Q: The target is a helix-turn-helix transcriptional regulator from Streptomyces.

Target sequence: MATTLRFCADVLTKKAESVGDLTHHAIAQRAGVRESTISRLIAGRTVPTVATLFAVADAYGIDIDDLVTGRISRPAATALSPHHHGEKVPA

Starting binder: DEQLDFMITIAEDYYEYLKELKEKASHKIKKRVDKALDRAEDLYDALIKLKEAGEEISEKTLEKQVDSFLEILHEVKDILKAMAADN

The two are predicted to dock like this:
Amino acid sequence: MATTLRFCADVLTKKAESVGDLTHHAIAQRAGVRESTISRLIAGRTVPTVATLFAVADAYGIDIDDLVTGRISRPAATALSPHHHGEKVPA
Amino acid sequence: DEQLDFMITIAEDYYEYLKELKEKASHKIKKRVDKALDRAEDLYDALIKLKEAGEEISEKTLEKQVDSFLEILHEVKDILKAMAADN
Repeated sequence: MATTLRFCADVLTKKAESVGDLTHHAIAQRAGVRESTISRLIAGRTVPTVATLFAVADAYGIDIDDLVTGRISRPAATALSPHHHGEKVPA
Repeated sequence: DEQLDFMITIAEDYYEYLKELKEKASHKIKKRVDKALDRAEDLYDALIKLKEAGEEISEKTLEKQVDSFLEILHEVKDILKAMAADN
């Protein structure tokens, strides 16, 4: 029930992968930030600045809420316990 | 605890980020930025008190600060949209 705020690196990396950005370097280039900033952020070692949050969100068209809340796309009625089996990512 | 540190760090950064936006914003948008700055300061102060209070914090009080954090984030997003439309 409670929303827990954190940087949701999975949301960023999944979106980056979907457009072919497979390295921290590529992510940094698209977002216009230093590679070390991206590496530490994804590793969970730092808290992002507001500028970095919006730069990343804008570069990939990510809803800013998804970057800080995580599972914003979950159905309101709460799908089955862990998550919908049919929500698999195309591979 | 980690959530509090996350919010405190970003709440402090709201101030610097919003000041930069204010310098670029039209007079109408500057007023929105000032309101967001006031809210960011209130959030920061509340979060510091929560961190210092420890286990005396009700879940309801923490949820209020999370809501405030997200509202400010959304207002920054809307300010950015308004500034883009201004150009």

A: All structures here, and all verdicts on whether binding rises, falls or holds, are computed rather than measured.

Q: What happens with the binder edits Q3->M, D13->P, E63->N and F69->Y?

A: Together they are predicted to be strongly deleterious. The candidate cannot be placed reliably on the target. Originally, Q3 and D13 hydrogen-bond to the backbone of target L5 and V50, and F69 rests against L5. Proline may disrupt helix 1, but no single edit can be blamed.

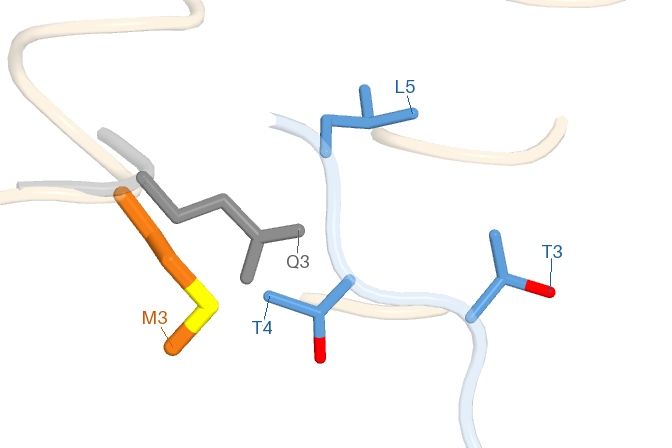
Q3->M near target T3, T4 and L5, overlaid on the earlier pose, with the old side chain gray, the new orange and target residues blue. Only one of the repeated predictions is pictured each time, with dashes for its possible hydrogen bonds; the discussion ignores those that don't recur across predictions.

Q: And V66->K, in helix 3?

A: It is predicted to be neutral. Valine touches target T3 and L5; lysine keeps L5 and hydrogen-bonds to the T3 backbone, while binder L73 gains target V68. The starting binder remains the working design.

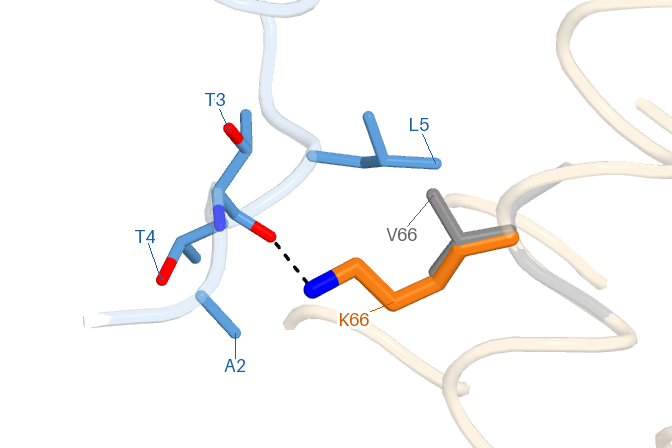
V66->K beside target T3 and L5, with the old binder overlaid on the new pose.

Q: How about Q3->S, T9->F, F69->L and V76->Y?

A: The set is expected to hurt. Serine keeps the backbone bond to target L5 but loses T4. The larger F9 and Y76 add target T49 and V50, yet binder Y17 loses V50 and A51, and binder L80 loses F54. The added bulk may displace existing contacts.

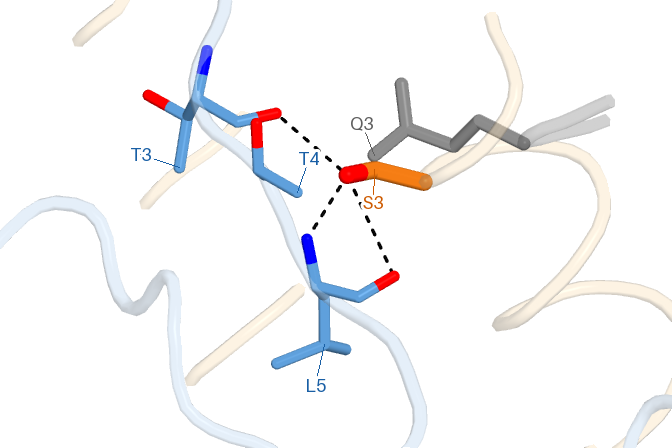
Q3->S with target T3, T4 and L5.

Q: What about F6->D, Y17->F, F69->L and K77->L?

A: This candidate is computed to be unfavorable, and it docks differently. In helix 1, F6 nestles among target L5, R6, F7, V47, P48 and V68. Aspartate instead forms a salt bridge with target R40 and a hydrogen bond with T46. Losing the ring plausibly contributes to the shift.

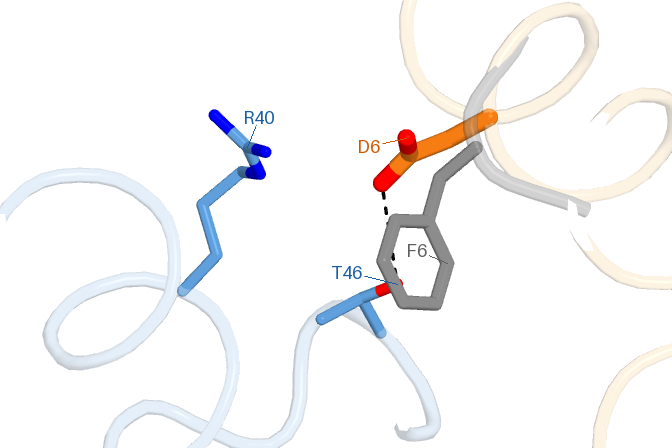
F6->D with target R40 and T46, the old binder overlaid on the new pose.

Q: What does I10->M do?

A: Predicted binding is essentially unchanged. Isoleucine touches target V47, and the longer methionine also reaches V50 and L53. Binder F6 loses target V68, however, which may cancel the gain. The edit is not kept.

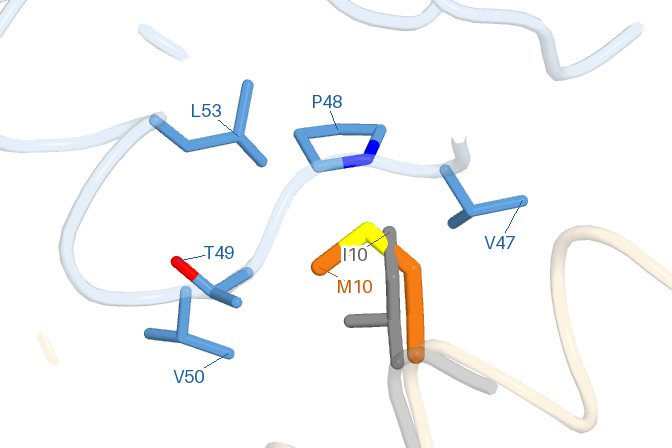
I10->M among target V47, V50 and L53.

Q: And F6->Y, I10->L, E59->K and L80->M?

A: These are predicted to diminish binding. Tyrosine hydrogen-bonds to the backbone of target F7 but gives up P48 and V68. Binder L10 adds target L5 and P48, K59 reaches T3, and M80 stays on F54. A hydroxyl may suit the greasy patch poorly, though that edit is not isolated.

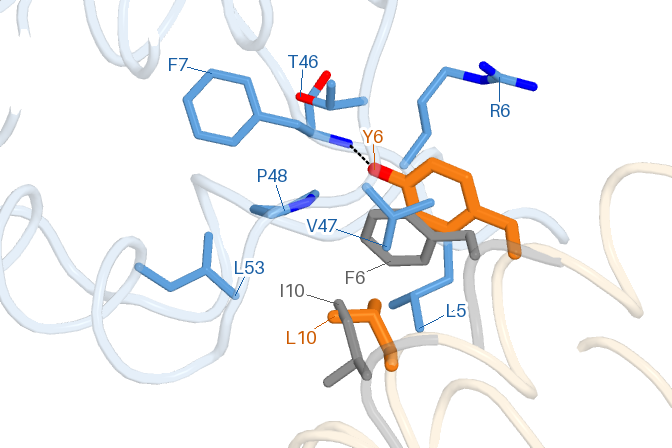
F6->Y and I10->L near target L5, F7, V47 and P48.

Q: What about Y14->H, in helix 1?

A: It is expected to hurt. Both rings touch target V50, so the contacts alone do not explain this. The smaller, more polar histidine may cover valine less well.

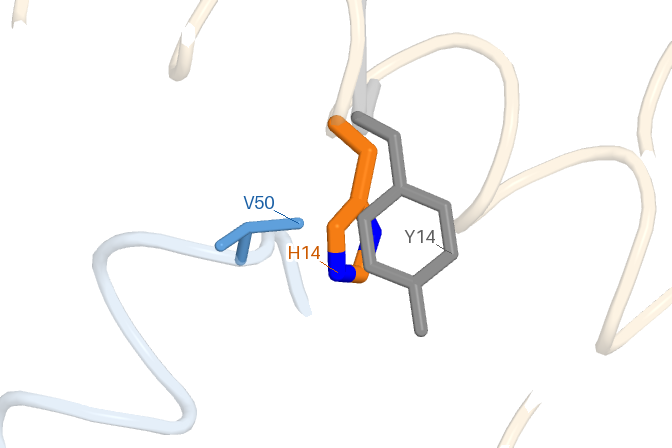
Y14->H beside target V50.

Q: How do F6->K, I10->V, Y14->S and L70->F fare?

A: The combination is predicted to be deleterious. K6 and S14 only graze the target where the rings made firm contact, and binder Q3 loses target T4 and L5. V10 adds target L5, F70 adds V68, and salt bridges form to target R71 and D63, but these apparently cannot compensate.

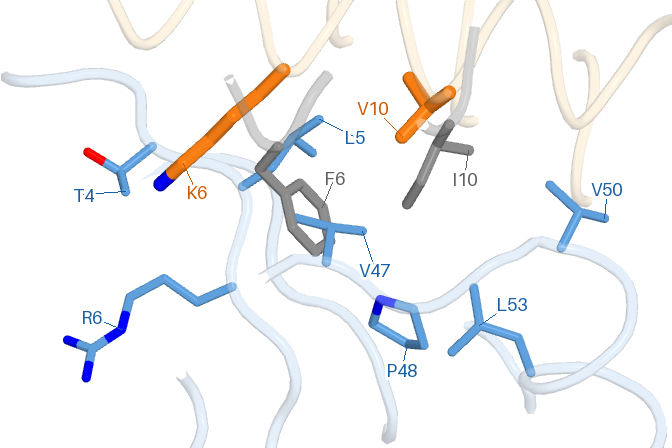
F6->K and I10->V near target T4, L5 and V47.

Q: What about Y14->F, D67->R, H74->L and K81->R?

A: They are predicted to boost binding, and this candidate becomes the working design. F14 keeps target V50. In helix 3, L74 still touches target D65 without histidine's hydrogen bond, and neighboring L73 gains target V68. Neither arginine makes a lasting target contact. A more hydrophobic face may help, but the credit cannot be divided.

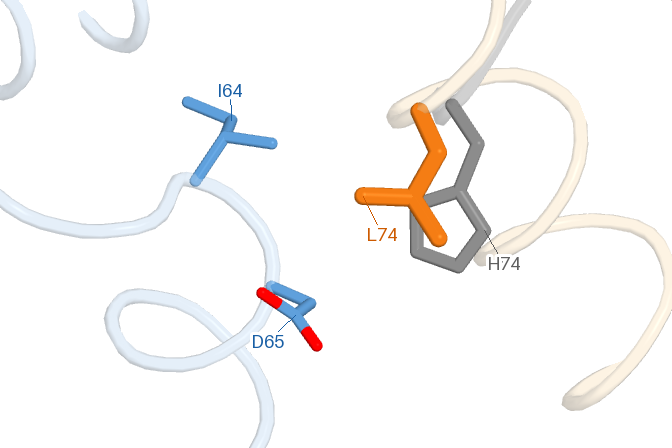
H74->L beside target I64 and D65.

Q: And V66->K on this background?

A: Here it is computed to be favorable, and it joins the working design. As before, lysine trades simple contact with target T3 for a backbone hydrogen bond and stays against L5, a role suited to its long stem and polar tip. These contacts do not show why the outcome differs; the surrounding sequence seems to matter.

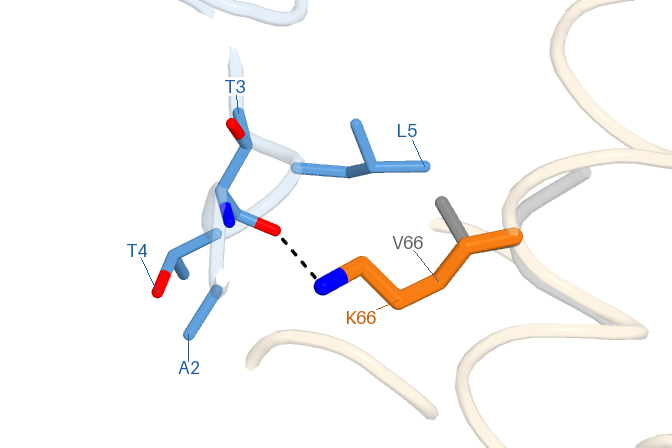
V66->K with target T3, T4 and L5.

Q: What does L73->I do?

A: It is predicted to diminish binding sharply. From helix 3, leucine spans target F54, I64 and V68; isoleucine retains only I64, and binder Q3 loses its packing against target L5. The two are equal in size, so branching nearer the backbone probably spoils the fit.

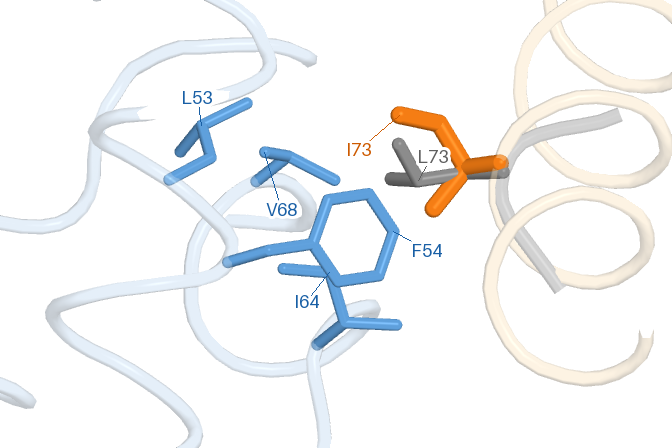
L73->I among target F54, I64 and V68.

Q: How about Q3->E with I10->M?

A: The pair is predicted to be beneficial, and both enter the working design. Glutamate preserves glutamine's contacts with target T4 and L5, including the backbone bond. Methionine extends from target V47 to P48 and V50. Binder E63 gains target M1, while F6 loses V68. Methionine alone makes no predicted difference on the starting binder, but the background has changed, so glutamate cannot simply take the credit.

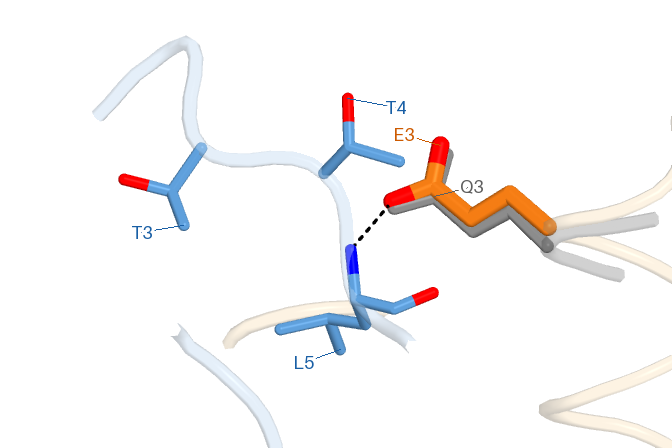
Q3->E with target T3, T4 and L5.

Q: And E3->W?

A: That is expected to hurt badly. Tryptophan merely brushes target L5, losing T4 and the backbone bond. Binder E63 also loses target M1, though K66 adds contact with T3. The bulky ring cannot accept a hydrogen bond as glutamate does, which likely matters beside exposed backbone.

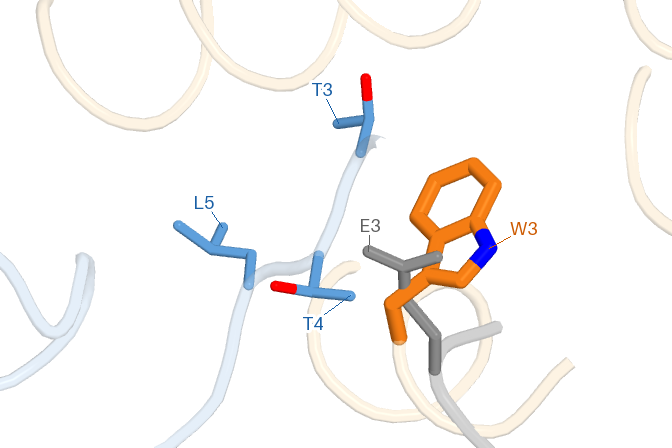
E3->W near target T3, T4 and L5.

Q: What about D1->I, at the binder's N-terminus?

A: The prediction is neutral, and the edit is dropped. Aspartate has no stable partner, whereas isoleucine reaches target T46 and V47. Contacts from a loose chain end may be worth little.

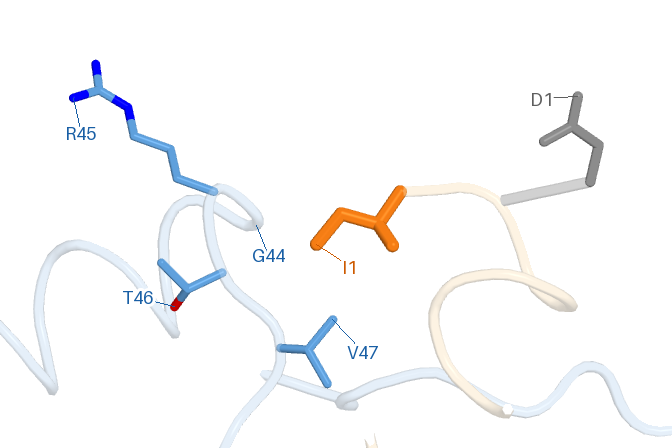
D1->I near target T46 and V47, with the old binder overlaid on the new pose.

Q: How do F6->L and L73->E fare?

A: They are computed to be highly unfavorable. No dependable binding arrangement emerges. The edits remove the ring contacting target L5, R6, F7 and V47, and put a charge where leucine meets F54, I64 and V68. Either could be responsible.

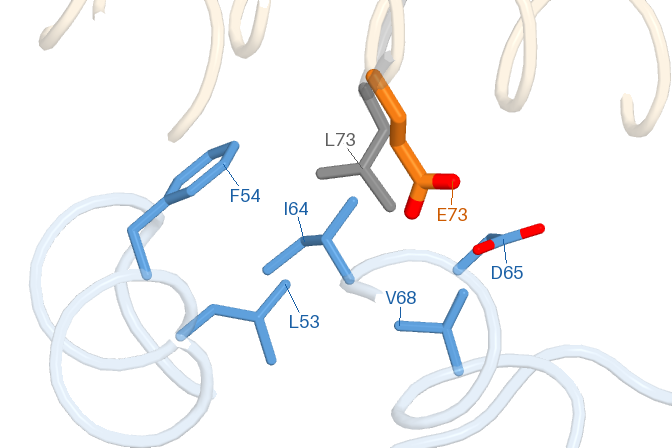
L73->E near target F54, I64 and V68, overlaid on the earlier pose.

Q: And R32->H with L80->R?

A: Binding is expected to stay about level, so neither is kept. Position 32, in helix 2, has no persistent target contact either way. R80 keeps leucine's contact with target F54 and adds a salt bridge to D58, while binder E63 loses target M1. The bridge brings no evident net gain.

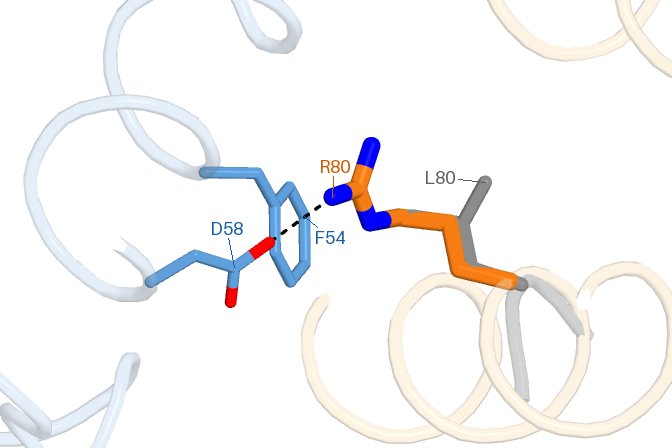
L80->R with target F54 and D58.

Q: Which design comes out best overall?

A: The working design carrying Q3->E, I10->M, Y14->F, V66->K, D67->R, H74->L and K81->R. It is predicted to bind far better than the start, with a confidently modelled interface.

Final binder: DEELDFMITMAEDFYEYLKELKEKASHKIKKRVDKALDRAEDLYDALIKLKEAGEEISEKTLEKQKRSFLEILLEVKDILRAMAADN

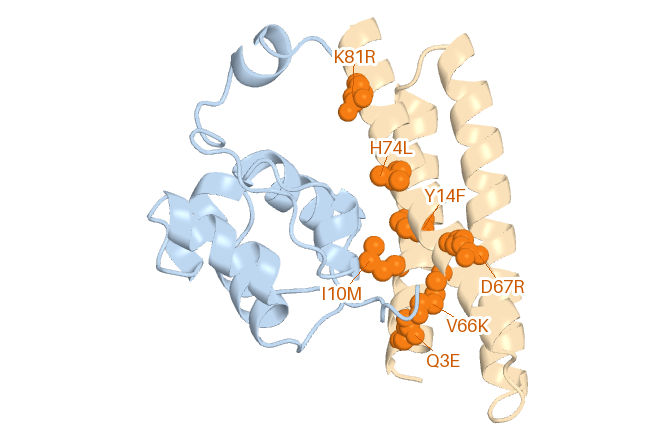
The final complex, with the target pale blue, the binder pale orange and side chains that differ from the start as orange spheres.

Q: What does this target want from a binder?

A: The predictions favor a largely hydrophobic face across helices 1 and 3. Binder F6, M7, F69 and L70 gather around target L5. Binder T9, M10, F14 and Y17 cover the stretch from target V47 to A51, with phenylalanine or tyrosine preferred over histidine at 14. Leucine specifically suits position 73, against target F54, I64 and V68, while binder V76, K77 and L80 also cover F54.

They also favor polar groups that meet the target's backbone: binder E3 at L5, D13 at V50 and, depending on background, K66 at T3.

They argue against tryptophan at 3 and isoleucine at 73. Every candidate replacing F6 also fares worse, though always alongside other edits. Extra contacts at the chain end or new salt bridges do not by themselves promise better predicted binding.